Engineer: The target is an SRPBCC family protein from an unclassified Streptomyces.
Target sequence: MPDFEFSTHIDAPIERAWSVVSDIGGWPELTPSIDSVESLDTDSVLVGNRFSIKQPKLRQAVWTVTEIREGHSFTWESKSGGITTRGVHALTEENGGVKLTLSVHQSGVLAGIVGVLAGSTTRRYLSLEGNGIKKHSEQAAS
The starting binder is a nanobody, numbered sequentially along the chain: QVQLVESGGGLVQVGGSLRLSCVVSGSKVRARAMGWYRQAPGKRREMVADIISGRSTFYAGSVKGRFTISRDNAKKTSYLQMNNVKPEDTGVYYCRLLTFNDYWGQGTQVTVSS

Predicted complex (target, then binder):
């Protein structure tokens, strides 16, 4: 069971939602919760590819893709200060569209302490990211 | 500050071709997701095509197979190649930068004549 989870419905085809989710380099433009992304290998979501990500009020972190189910989900991990943070971005088809699920699990020697101190920020950033993905996947003329 | 400038609009004969360009300038945004929209007289603005990361493209059904969107990442420029144009393609074409702040160009007129 993840420590933090955000889910939302996206009224768009799964292929479109995946194109938004998997463009990690574009995330600073999707959400105010991400200041910058630098691809350390290639721009693609591929196992072993690394992304350096800076978020407001958080230290810069390197995320490594550990698993991908093409068109549906990817998992990545970041390690810092005795803590491993595992993130999952998952899409599942549901009636009328797609369910986006963003989840975070922290483990390691200091995970309990840091999880308490950073929990509200993590929840807020997941919701901002998820809502940004939803908005851009659904695209409507204004 | 972010500016989007469309160009390449004009008069084109039915069955002809036209290429629209949209340049993003004056910004630290990467402009990785860009789209084209159009508004015909008396109609609502509608999505025509967009491109994500320079490679994932999506089209309205009415233009699929006739229009092609592309992007030059280095120039922060999106192109809309309009082939085999029809009278219903007439309208003002707007470029859109797909970010959380949502930016639009001022539009460029495309008029299809017989």
């Amino acid at each position: 069971m993840p420590d933090f989870e955000f889910s939302t419905h996206i009224d768009a085809p799964i292929e479109r939602a995946w194109s938004v989710v998997s463009d990690i380099g574009g995330w600073p433009e999707l959400t105010p919760s991400i200041d910058s992304v630098e691809s350390l290998d290639t721009d693609s979501v591929l196992v072993g590819n690394r992304f350096s990500i800076k978020q407001p009020k958080l230290r810069q972190a390197v995320w490594t893709v550990t698993e991908i189910r093409e068109g549906h989900s990817f998992t990545w991990e970041s390690k810092s200060g005795g803590i491993t943070t595992r993130g999952v971005h998952a899409l599942t088809e549901e009636n009328g569209g797609v369910k986006l699920t963003l989840s975070v699990h922290q483990s390691g020697v200091l995970a309990g302490i840091v999880g308490v101190l950073a929990g509200s920020t993590t929840r807020r950033y997941l919701s901002l990211e998820g809502n940004g993905i939803k908005k851009h996947s659904e695209q409507a003329a204004s | 500050q972010v500016q989007l400038v469309e160009s390449g609009g004009g008069l084109v004969q039915v069955g002809g071709s036209l290429r629209l360009s949209c340049v993003v300038s004056g910004s630290k945004v990467r402009a990785r997701a860009m789209g084209w929209y159009r508004q015909a007289p008396g109609k609502r603005r509608e999505m025509v095509a967009d491109i994500i990361s320079g490679r994932s493209t999506f089209y309205a059904g009415s233009v699929k197979g006739r229009f092609t969107i592309s992007r030059d990442n280095a120039k922060k420029t999106s192109y809309l190649q309009m082939n085999n144009v029809k009278p219903e393609d007439t309208g003002v074409y707007y470029c859109r930068l797909l970010t959380f702040n949502d930016y639009w160009g001022q539009g460029t007129q495309v008029t299809v004549s017989s």
The binding labels in this discussion come from scoring the interfaces of predicted structures, so the structures and outcomes alike are computed, not measured.

Engineer: Round 1 combines p.Ser53Asp/p.Phe58Val, both in CDR2. What happens?

Analyst: The pair is predicted to impair binding severely, so the incumbent stays as it was. There, Ser53 rests against the target's Asp23, while Phe58 lies against the target's Arg16 and Ser19. With both changed, the model settles on no reliable pose, so the new contacts can't be read. Asp53 probably suffers from bringing negative charge near the negative Asp23, but the pair can't show how much each mutation contributes.

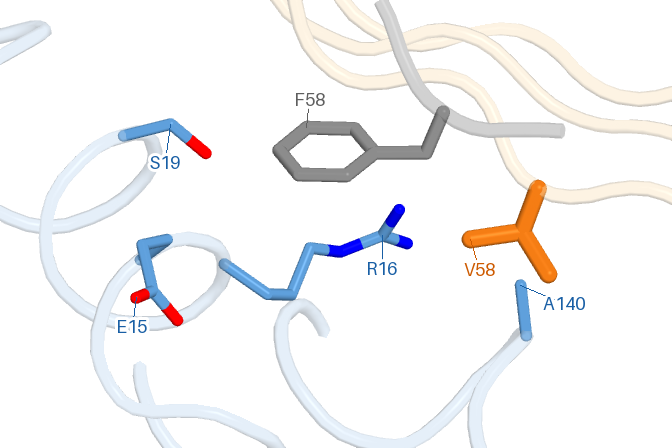
Close-up of p.Phe58Val, with the old side chain gray, the new one orange and target residues Glu15, Arg16, Ser19 and Ala140 blue. Each close-up shows one of several predicted models, with close polar atoms joined by dashes; only those that persist from model to model count as bonds in the text.

Engineer: Round 2 is p.Thr99Pro, in CDR3. How does proline fare?

Analyst: Predicted affinity falls sharply, and the incumbent is kept. Thr99 packs against the target's Glu29, and its backbone hydrogen-bonds to the target's His136. The proline version has no dependable pose. A likely reason is that proline replaces a polar hydroxyl side chain with a rigid, nonpolar ring.

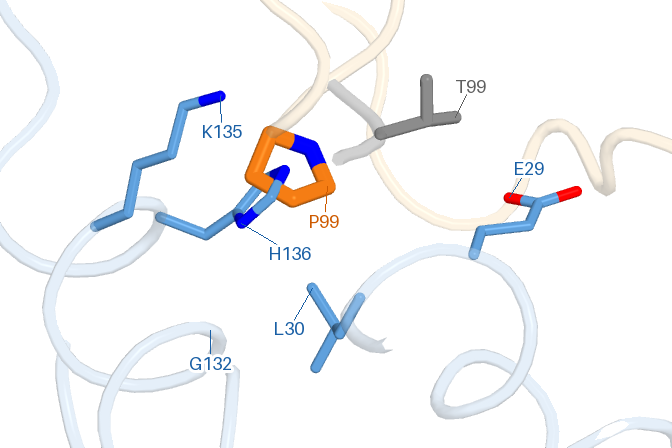
Close-up of p.Thr99Pro laid onto the earlier design's pose, with target residues Glu29, Lys135 and His136 drawn.

Engineer: Round 3 returns to position 58 with p.Phe58Asn/p.Asn101Ser, the second mutation being in CDR3. Does the pair change anything?

Analyst: Binding is predicted to be essentially unchanged, so neither mutation is carried forward. Asn58 only grazes the target's Arg16 and Gln139, where Phe58 had packed on Arg16 and Ser19. Position 101 has no steady target contact before or after. Binder Ile52 now packs on Arg16, which may offset some of the lost aromatic contact.

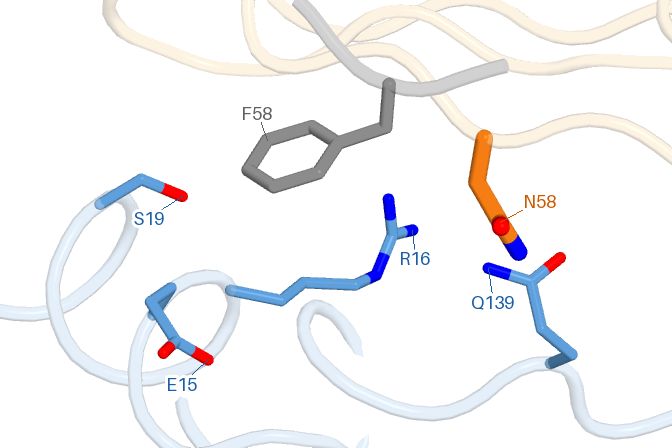
Close-up of p.Phe58Asn, with target residues Arg16, Ser19 and Gln139 drawn.

Engineer: In round 4, position 53 in CDR2 takes a long, positive side chain: p.Ser53Arg. What is the result?

Analyst: It is computed to be unfavorable, and Ser53 stays. Charge alone would suggest attraction between Arg53 and the target's Asp23, the residue Ser53 packs on. Yet no confident placement emerges. Arginine's much greater bulk may be the problem, though the prediction gives no contacts to confirm it.

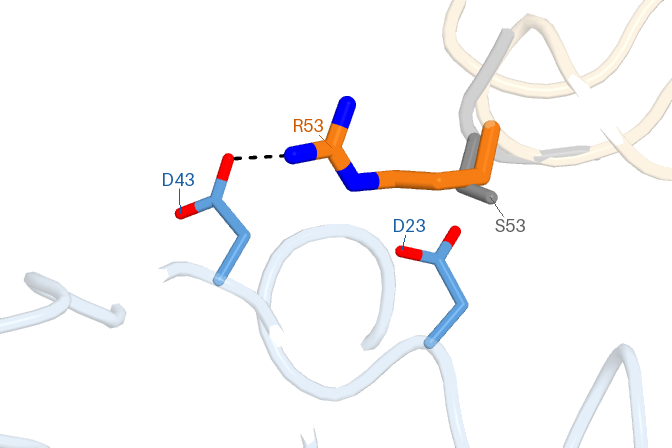
Close-up of p.Ser53Arg, with target residues Asp23 and Asp43 drawn.

Engineer: Round 5 is p.Asp50Arg, also in CDR2. What does reversing the charge do?

Analyst: This mutation is predicted to impair binding by a wide margin, so Asp50 remains. In the incumbent, it forms a salt bridge with the target's Arg16. Arg50 would put two positive charges near each other instead, which plausibly explains the drop. The model finds no pose it can stand behind.

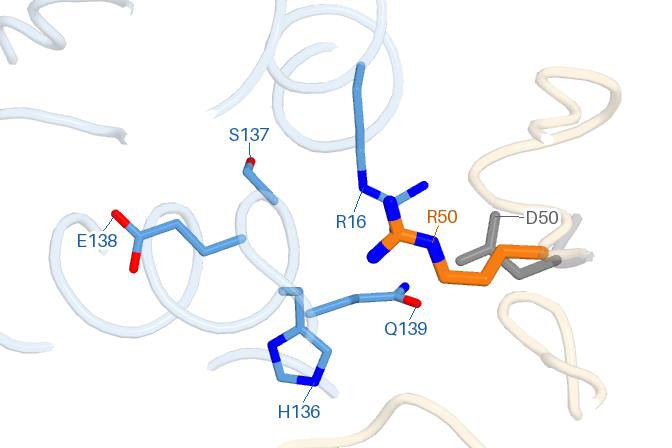
Close-up of p.Asp50Arg laid onto the earlier design's pose, with target residues Arg16, His136 and Gln139 drawn.

Engineer: Round 6 changes two CDR3 neighbors, p.Leu98Trp/p.Thr99Val. Where does that leave binding?

Analyst: Predicted affinity decreases greatly, and neither mutation is kept. Leu98 and Thr99 both make backbone hydrogen bonds to the target's His136, and Thr99 also packs on Glu29. The double mutant lacks a trustworthy pose. Trp98 adds bulk and Val99 removes a hydroxyl; either could hurt, and the pair can't separate them.

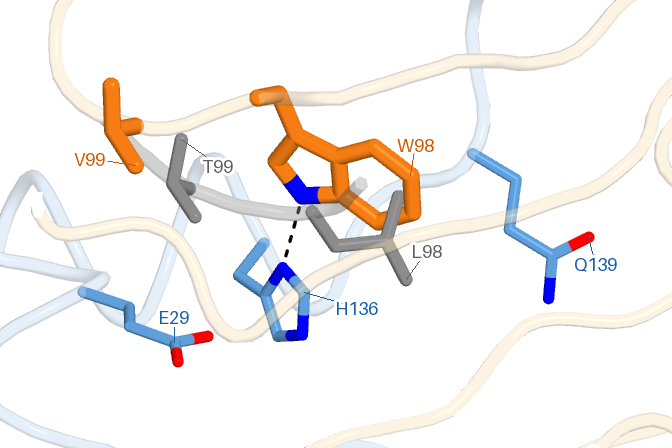
Close-up of p.Leu98Trp/p.Thr99Val, with target residues Glu29, His136 and Gln139 drawn.

Engineer: Round 7 joins CDR1 and CDR2 with p.Ala33Lys/p.Asp50Ser. Is that better or worse?

Analyst: Worse: the pair is predicted to impair binding, and the incumbent is unchanged. Ala33 had no steady contact with the target, whereas Asp50 held the salt bridge to Arg16. Ser50 carries no charge to maintain that bridge, a probable part of the loss. Lys33 may matter too, but the new pose is too uncertain to tell.

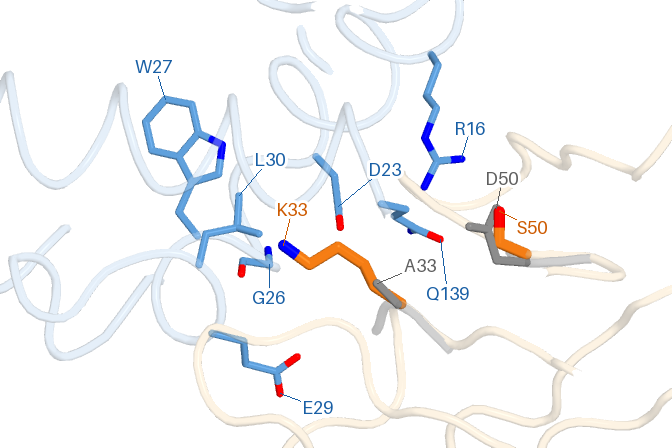
Close-up of p.Ala33Lys/p.Asp50Ser laid onto the earlier design's pose, with target residues Arg16, Glu29 and Gln139 drawn.

Engineer: Round 8 strips a side chain from CDR1 with p.Arg32Gly. Can the interface spare it?

Analyst: Not in this design: predicted affinity falls, and Arg32 stays. It forms a salt bridge with the target's Asp23, packs on Gly25 and Gly26, and hydrogen-bonds to Glu29 through its backbone. Glycine cannot supply the charge or the packing, a reasonable explanation for the loss. The variant's own pose is unreliable.

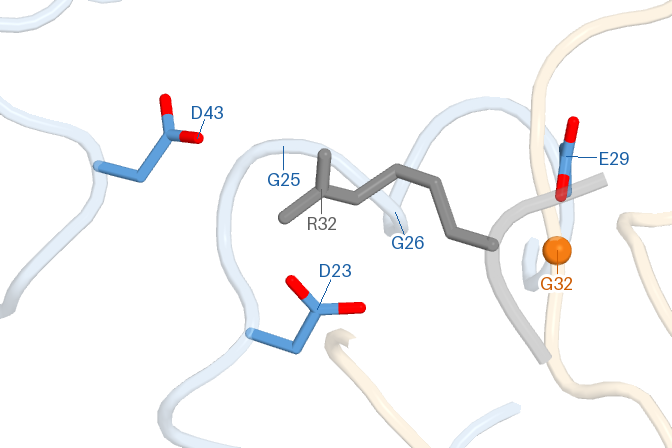
Close-up of p.Arg32Gly laid onto the earlier design's pose, with target residues Asp23, Gly25, Gly26 and Glu29 drawn.

Engineer: Round 9 is p.Thr99Ser, a smaller side chain that keeps the hydroxyl. How does it compare?

Analyst: It is predicted to improve binding, and Ser99 is carried forward in a new incumbent. The Ser99 side chain hydrogen-bonds to the backbone of the target's Glu29. The packing on Glu29 and the backbone bond to His136 are no longer listed. A small hydroxyl side chain seems to suit this spot, in keeping with the poor results for proline and for the pair containing valine.

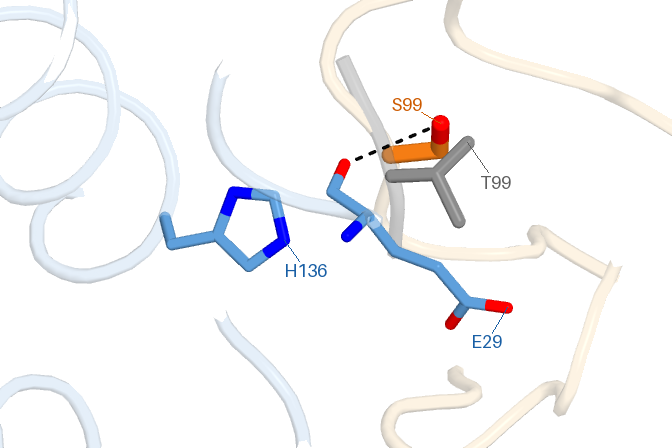
Close-up of p.Thr99Ser, with target residues Glu29 and His136 drawn.

Engineer: On that incumbent, round 10 tries p.Arg32Tyr in CDR1. Does an aromatic ring work there?

Analyst: The mutation is computed to be strongly unfavorable, so Arg32 is retained. It still bridges to the target's Asp23, packs on Gly25 and makes its backbone bond to Glu29. Tyrosine has no positive charge to pair with Asp23, a likely contributor to the loss. Its predicted pose is too uncertain to show what replaces those contacts.

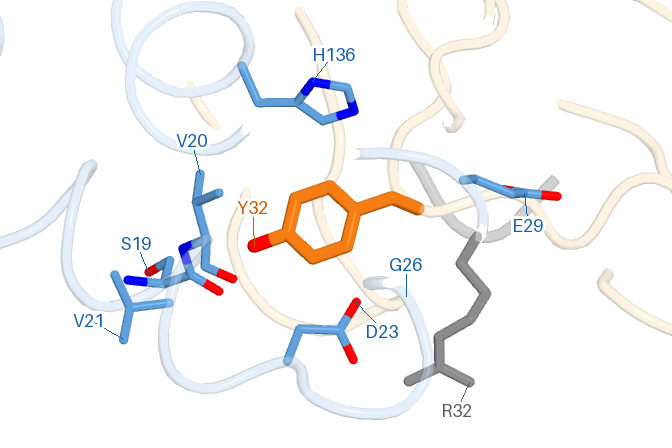
Close-up of p.Arg32Tyr laid onto the earlier design's pose, with target residues Asp23, Gly26 and Glu29 drawn.

Engineer: Round 11 is p.Phe58Tyr, which adds only a hydroxyl to the CDR2 ring. Does so small a change register?

Analyst: Yes, predicted affinity decreases, and Phe58 stays. Tyr58 packs on the target's Ala140 instead of Arg16 and Ser19. Elsewhere, binder Tyr37 loses its hydrogen bond to the backbone of Gln139 and its packing on Ala141, while binder Arg96 comes near the like-charged Lys135. The added polar group may favor this less suitable arrangement.

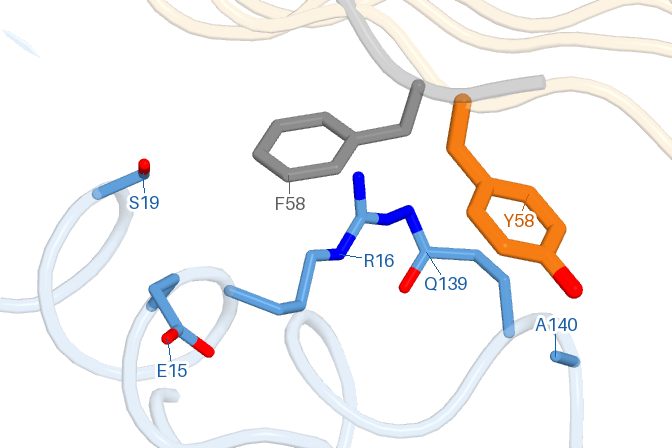
Close-up of p.Phe58Tyr, with target residues Arg16, Ser19 and Ala140 drawn.

Engineer: Round 12 trims CDR2 slightly with p.Ile52Val. What does the shorter side chain do?

Analyst: It is predicted to impair binding, leaving Ile52 in place. Ile52 packs on the target's Ser19 and Asp23; Val52 packs on Arg16 and Val20. Ser53 gains contacts with Ser19, but Asp50 and Tyr37 both lose hydrogen bonds to Gln139. Valine's smaller size may let the surrounding contacts rearrange, at a net cost.

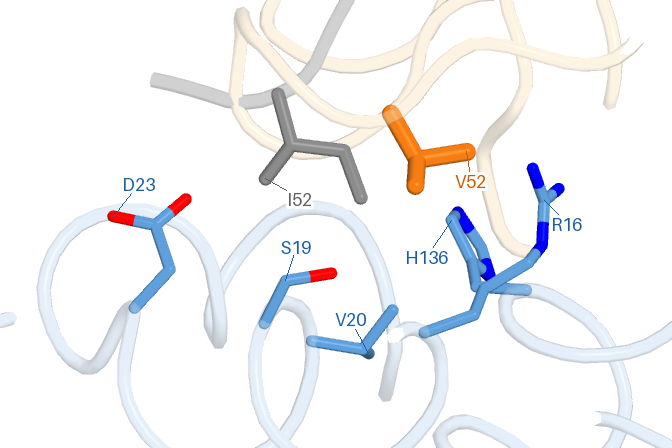
Close-up of p.Ile52Val, with target residues Arg16, Ser19, Val20 and Asp23 drawn.

Engineer: Round 13 pairs p.Arg32Gly in CDR1 with p.Phe100Leu in CDR3. How does the combination do?

Analyst: Predicted affinity increases, so both mutations join Ser99 in the incumbent. Gly32 gives up the salt bridge to Asp23 and only grazes Glu29. Leu100 keeps Phe100's backbone bond to Glu29 and its packing on Glu29, Leu30, Thr31 and Pro32 of the target. The pose shifts: Ile52 gains Arg16 and Val20, and Leu98 gains Lys135, while the backbone bonds from residues 30 and 31 to Glu29 disappear. Leucine is still hydrophobic, which plausibly preserves the packing, but its separate effect is untested.

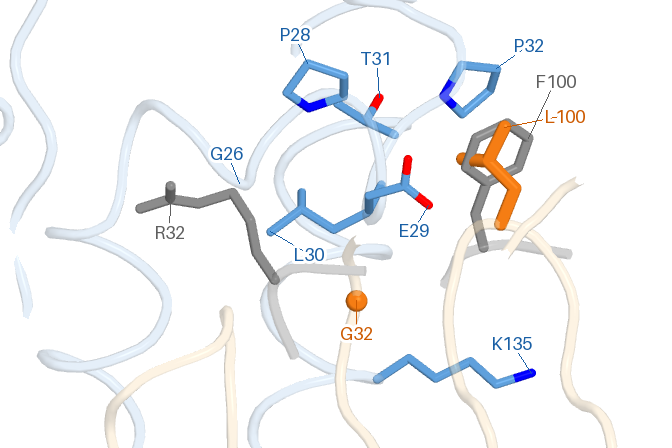
Close-up of p.Arg32Gly/p.Phe100Leu, with target residues Glu29, Leu30, Thr31 and Pro32 drawn.

Engineer: Round 14 revisits CDR1 with p.Ala33Ile. Does a larger hydrophobic residue matter?

Analyst: It is predicted to improve binding, and Ile33 is carried forward. Ala33 barely reached the target's His136, whereas Ile33 packs on it, probably because it offers more nonpolar surface. Arg30 also gains a salt bridge with Glu29. Some CDR2 contacts go: Ile52 with Arg16 and Val20, and Ser53 with Asp23.

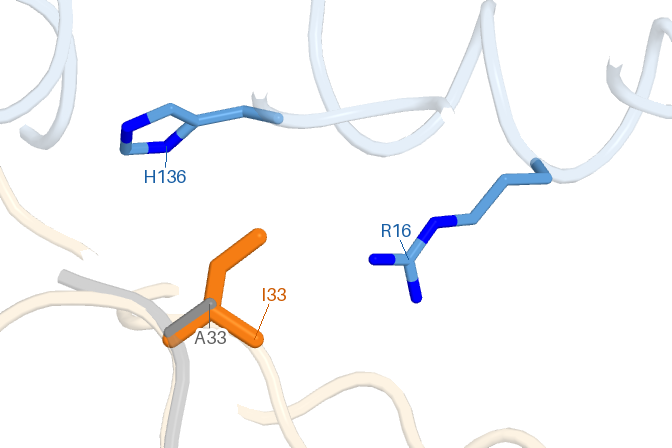
Close-up of p.Ala33Ile, with target residues Arg16 and His136 drawn.

Engineer: Round 15 is p.Asp50Trp/p.Leu100Ser, spanning CDR2 and CDR3. What is the outcome?

Analyst: Predicted affinity drops heavily, and the incumbent keeps Asp50 and Leu100. Asp50 provides a salt bridge to Arg16 and a hydrogen bond to Gln139; Leu100 packs along target residues 29 to 32. Trp50 lacks the negative charge and Ser100 most of the nonpolar surface, so both may contribute. No clear pose is available to divide the blame.

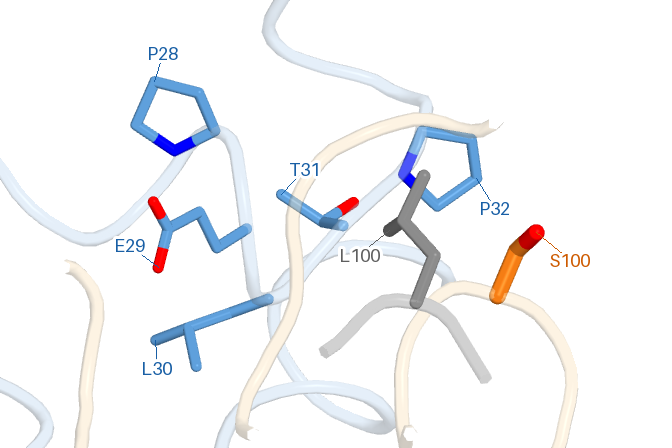
Close-up of p.Leu100Ser, with target residues Glu29, Leu30, Thr31 and Pro32 drawn.

Engineer: Round 16 changes CDR3 with p.Arg96His. Is arginine needed there?

Analyst: The mutation is computed to be unfavorable, so Arg96 stays. Its contacts with the target's Glu138, Gln139 and Ala140 are already slight, and His96 has none that are steady. Arg30 also loses its salt bridge to Glu29, and Tyr37 its bond to Gln139, despite a new Ser56 bond to Ser19. Histidine's shorter reach may explain the local loss; the distant changes have no obvious cause.

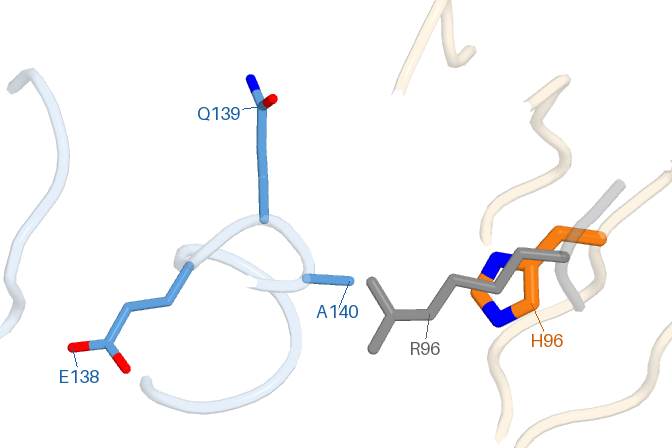
Close-up of p.Arg96His, with target residues Glu138, Gln139 and Ala140 drawn.

Engineer: Round 17 is p.Leu98Arg, also in CDR3. What does adding charge do?

Analyst: Predicted affinity holds about level, so Leu98 is retained. Arg98 still packs on the target's His136 and gains side-chain hydrogen bonds to the backbone of Lys135 and Glu138. Against that, it sits near the like-charged Arg16, and Arg30 loses its contacts with Glu29. These gains and losses may roughly cancel.

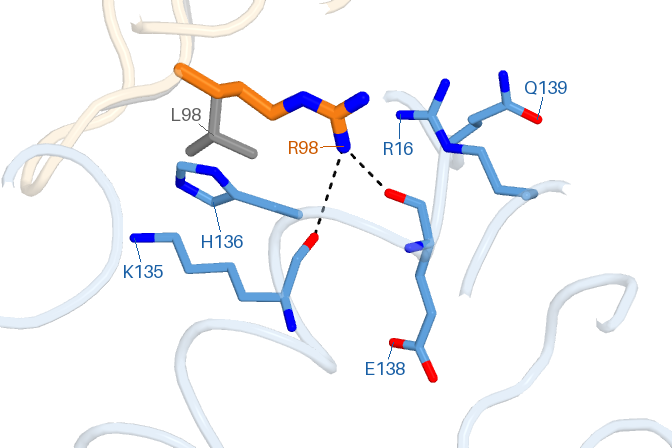
Close-up of p.Leu98Arg, with target residues Arg16, Lys135, His136 and Glu138 drawn.

Engineer: Which design is best overall, then?

Analyst: The round 14 incumbent, which carries p.Arg32Gly/p.Ala33Ile/p.Thr99Ser/p.Phe100Leu and is predicted to bind far better than the start.
Best design: QVQLVESGGGLVQVGGSLRLSCVVSGSKVRAGIMGWYRQAPGKRREMVADIISGRSTFYAGSVKGRFTISRDNAKKTSYLQMNNVKPEDTGVYYCRLLSLNDYWGQGTQVTVSS

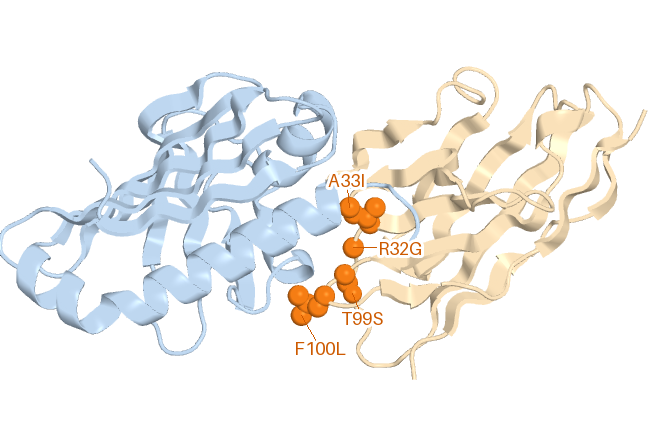
The whole final complex, with the target pale blue, the binder pale orange and the side chains that differ from the start shown as orange spheres.

Engineer: What does this target want from a binder?

Analyst: The predictions favor a negative Asp50 facing Arg16 and Gln139. Arginine fails there alone, and serine and tryptophan fail in pairs. They favor hydrophobic residues at 33, 52 and 100: Ile33 against His136, Ile52 over valine, and Leu100 along Glu29 to Pro32, although Leu100 was tested only in combinations.

A small hydroxyl residue suits position 99, where serine is best and proline should be avoided. Position 53 favors small, uncharged serine; arginine is unfavorable, as is the pair containing aspartate. Phe58 is preferred to tyrosine, yet the asparagine pair is neutral, so an aromatic ring is not strictly required. Arg96 is favored over histidine, while position 98 accepts leucine or arginine.

Position 32 depends on context: glycine hurts alone in the starting design but is part of a favorable pair with Leu100 once Ser99 is present, and tyrosine is best avoided. Arg30 and Tyr37 also make contacts in the final model, to Glu29 and Gln139 respectively, but neither was varied, so their importance remains open.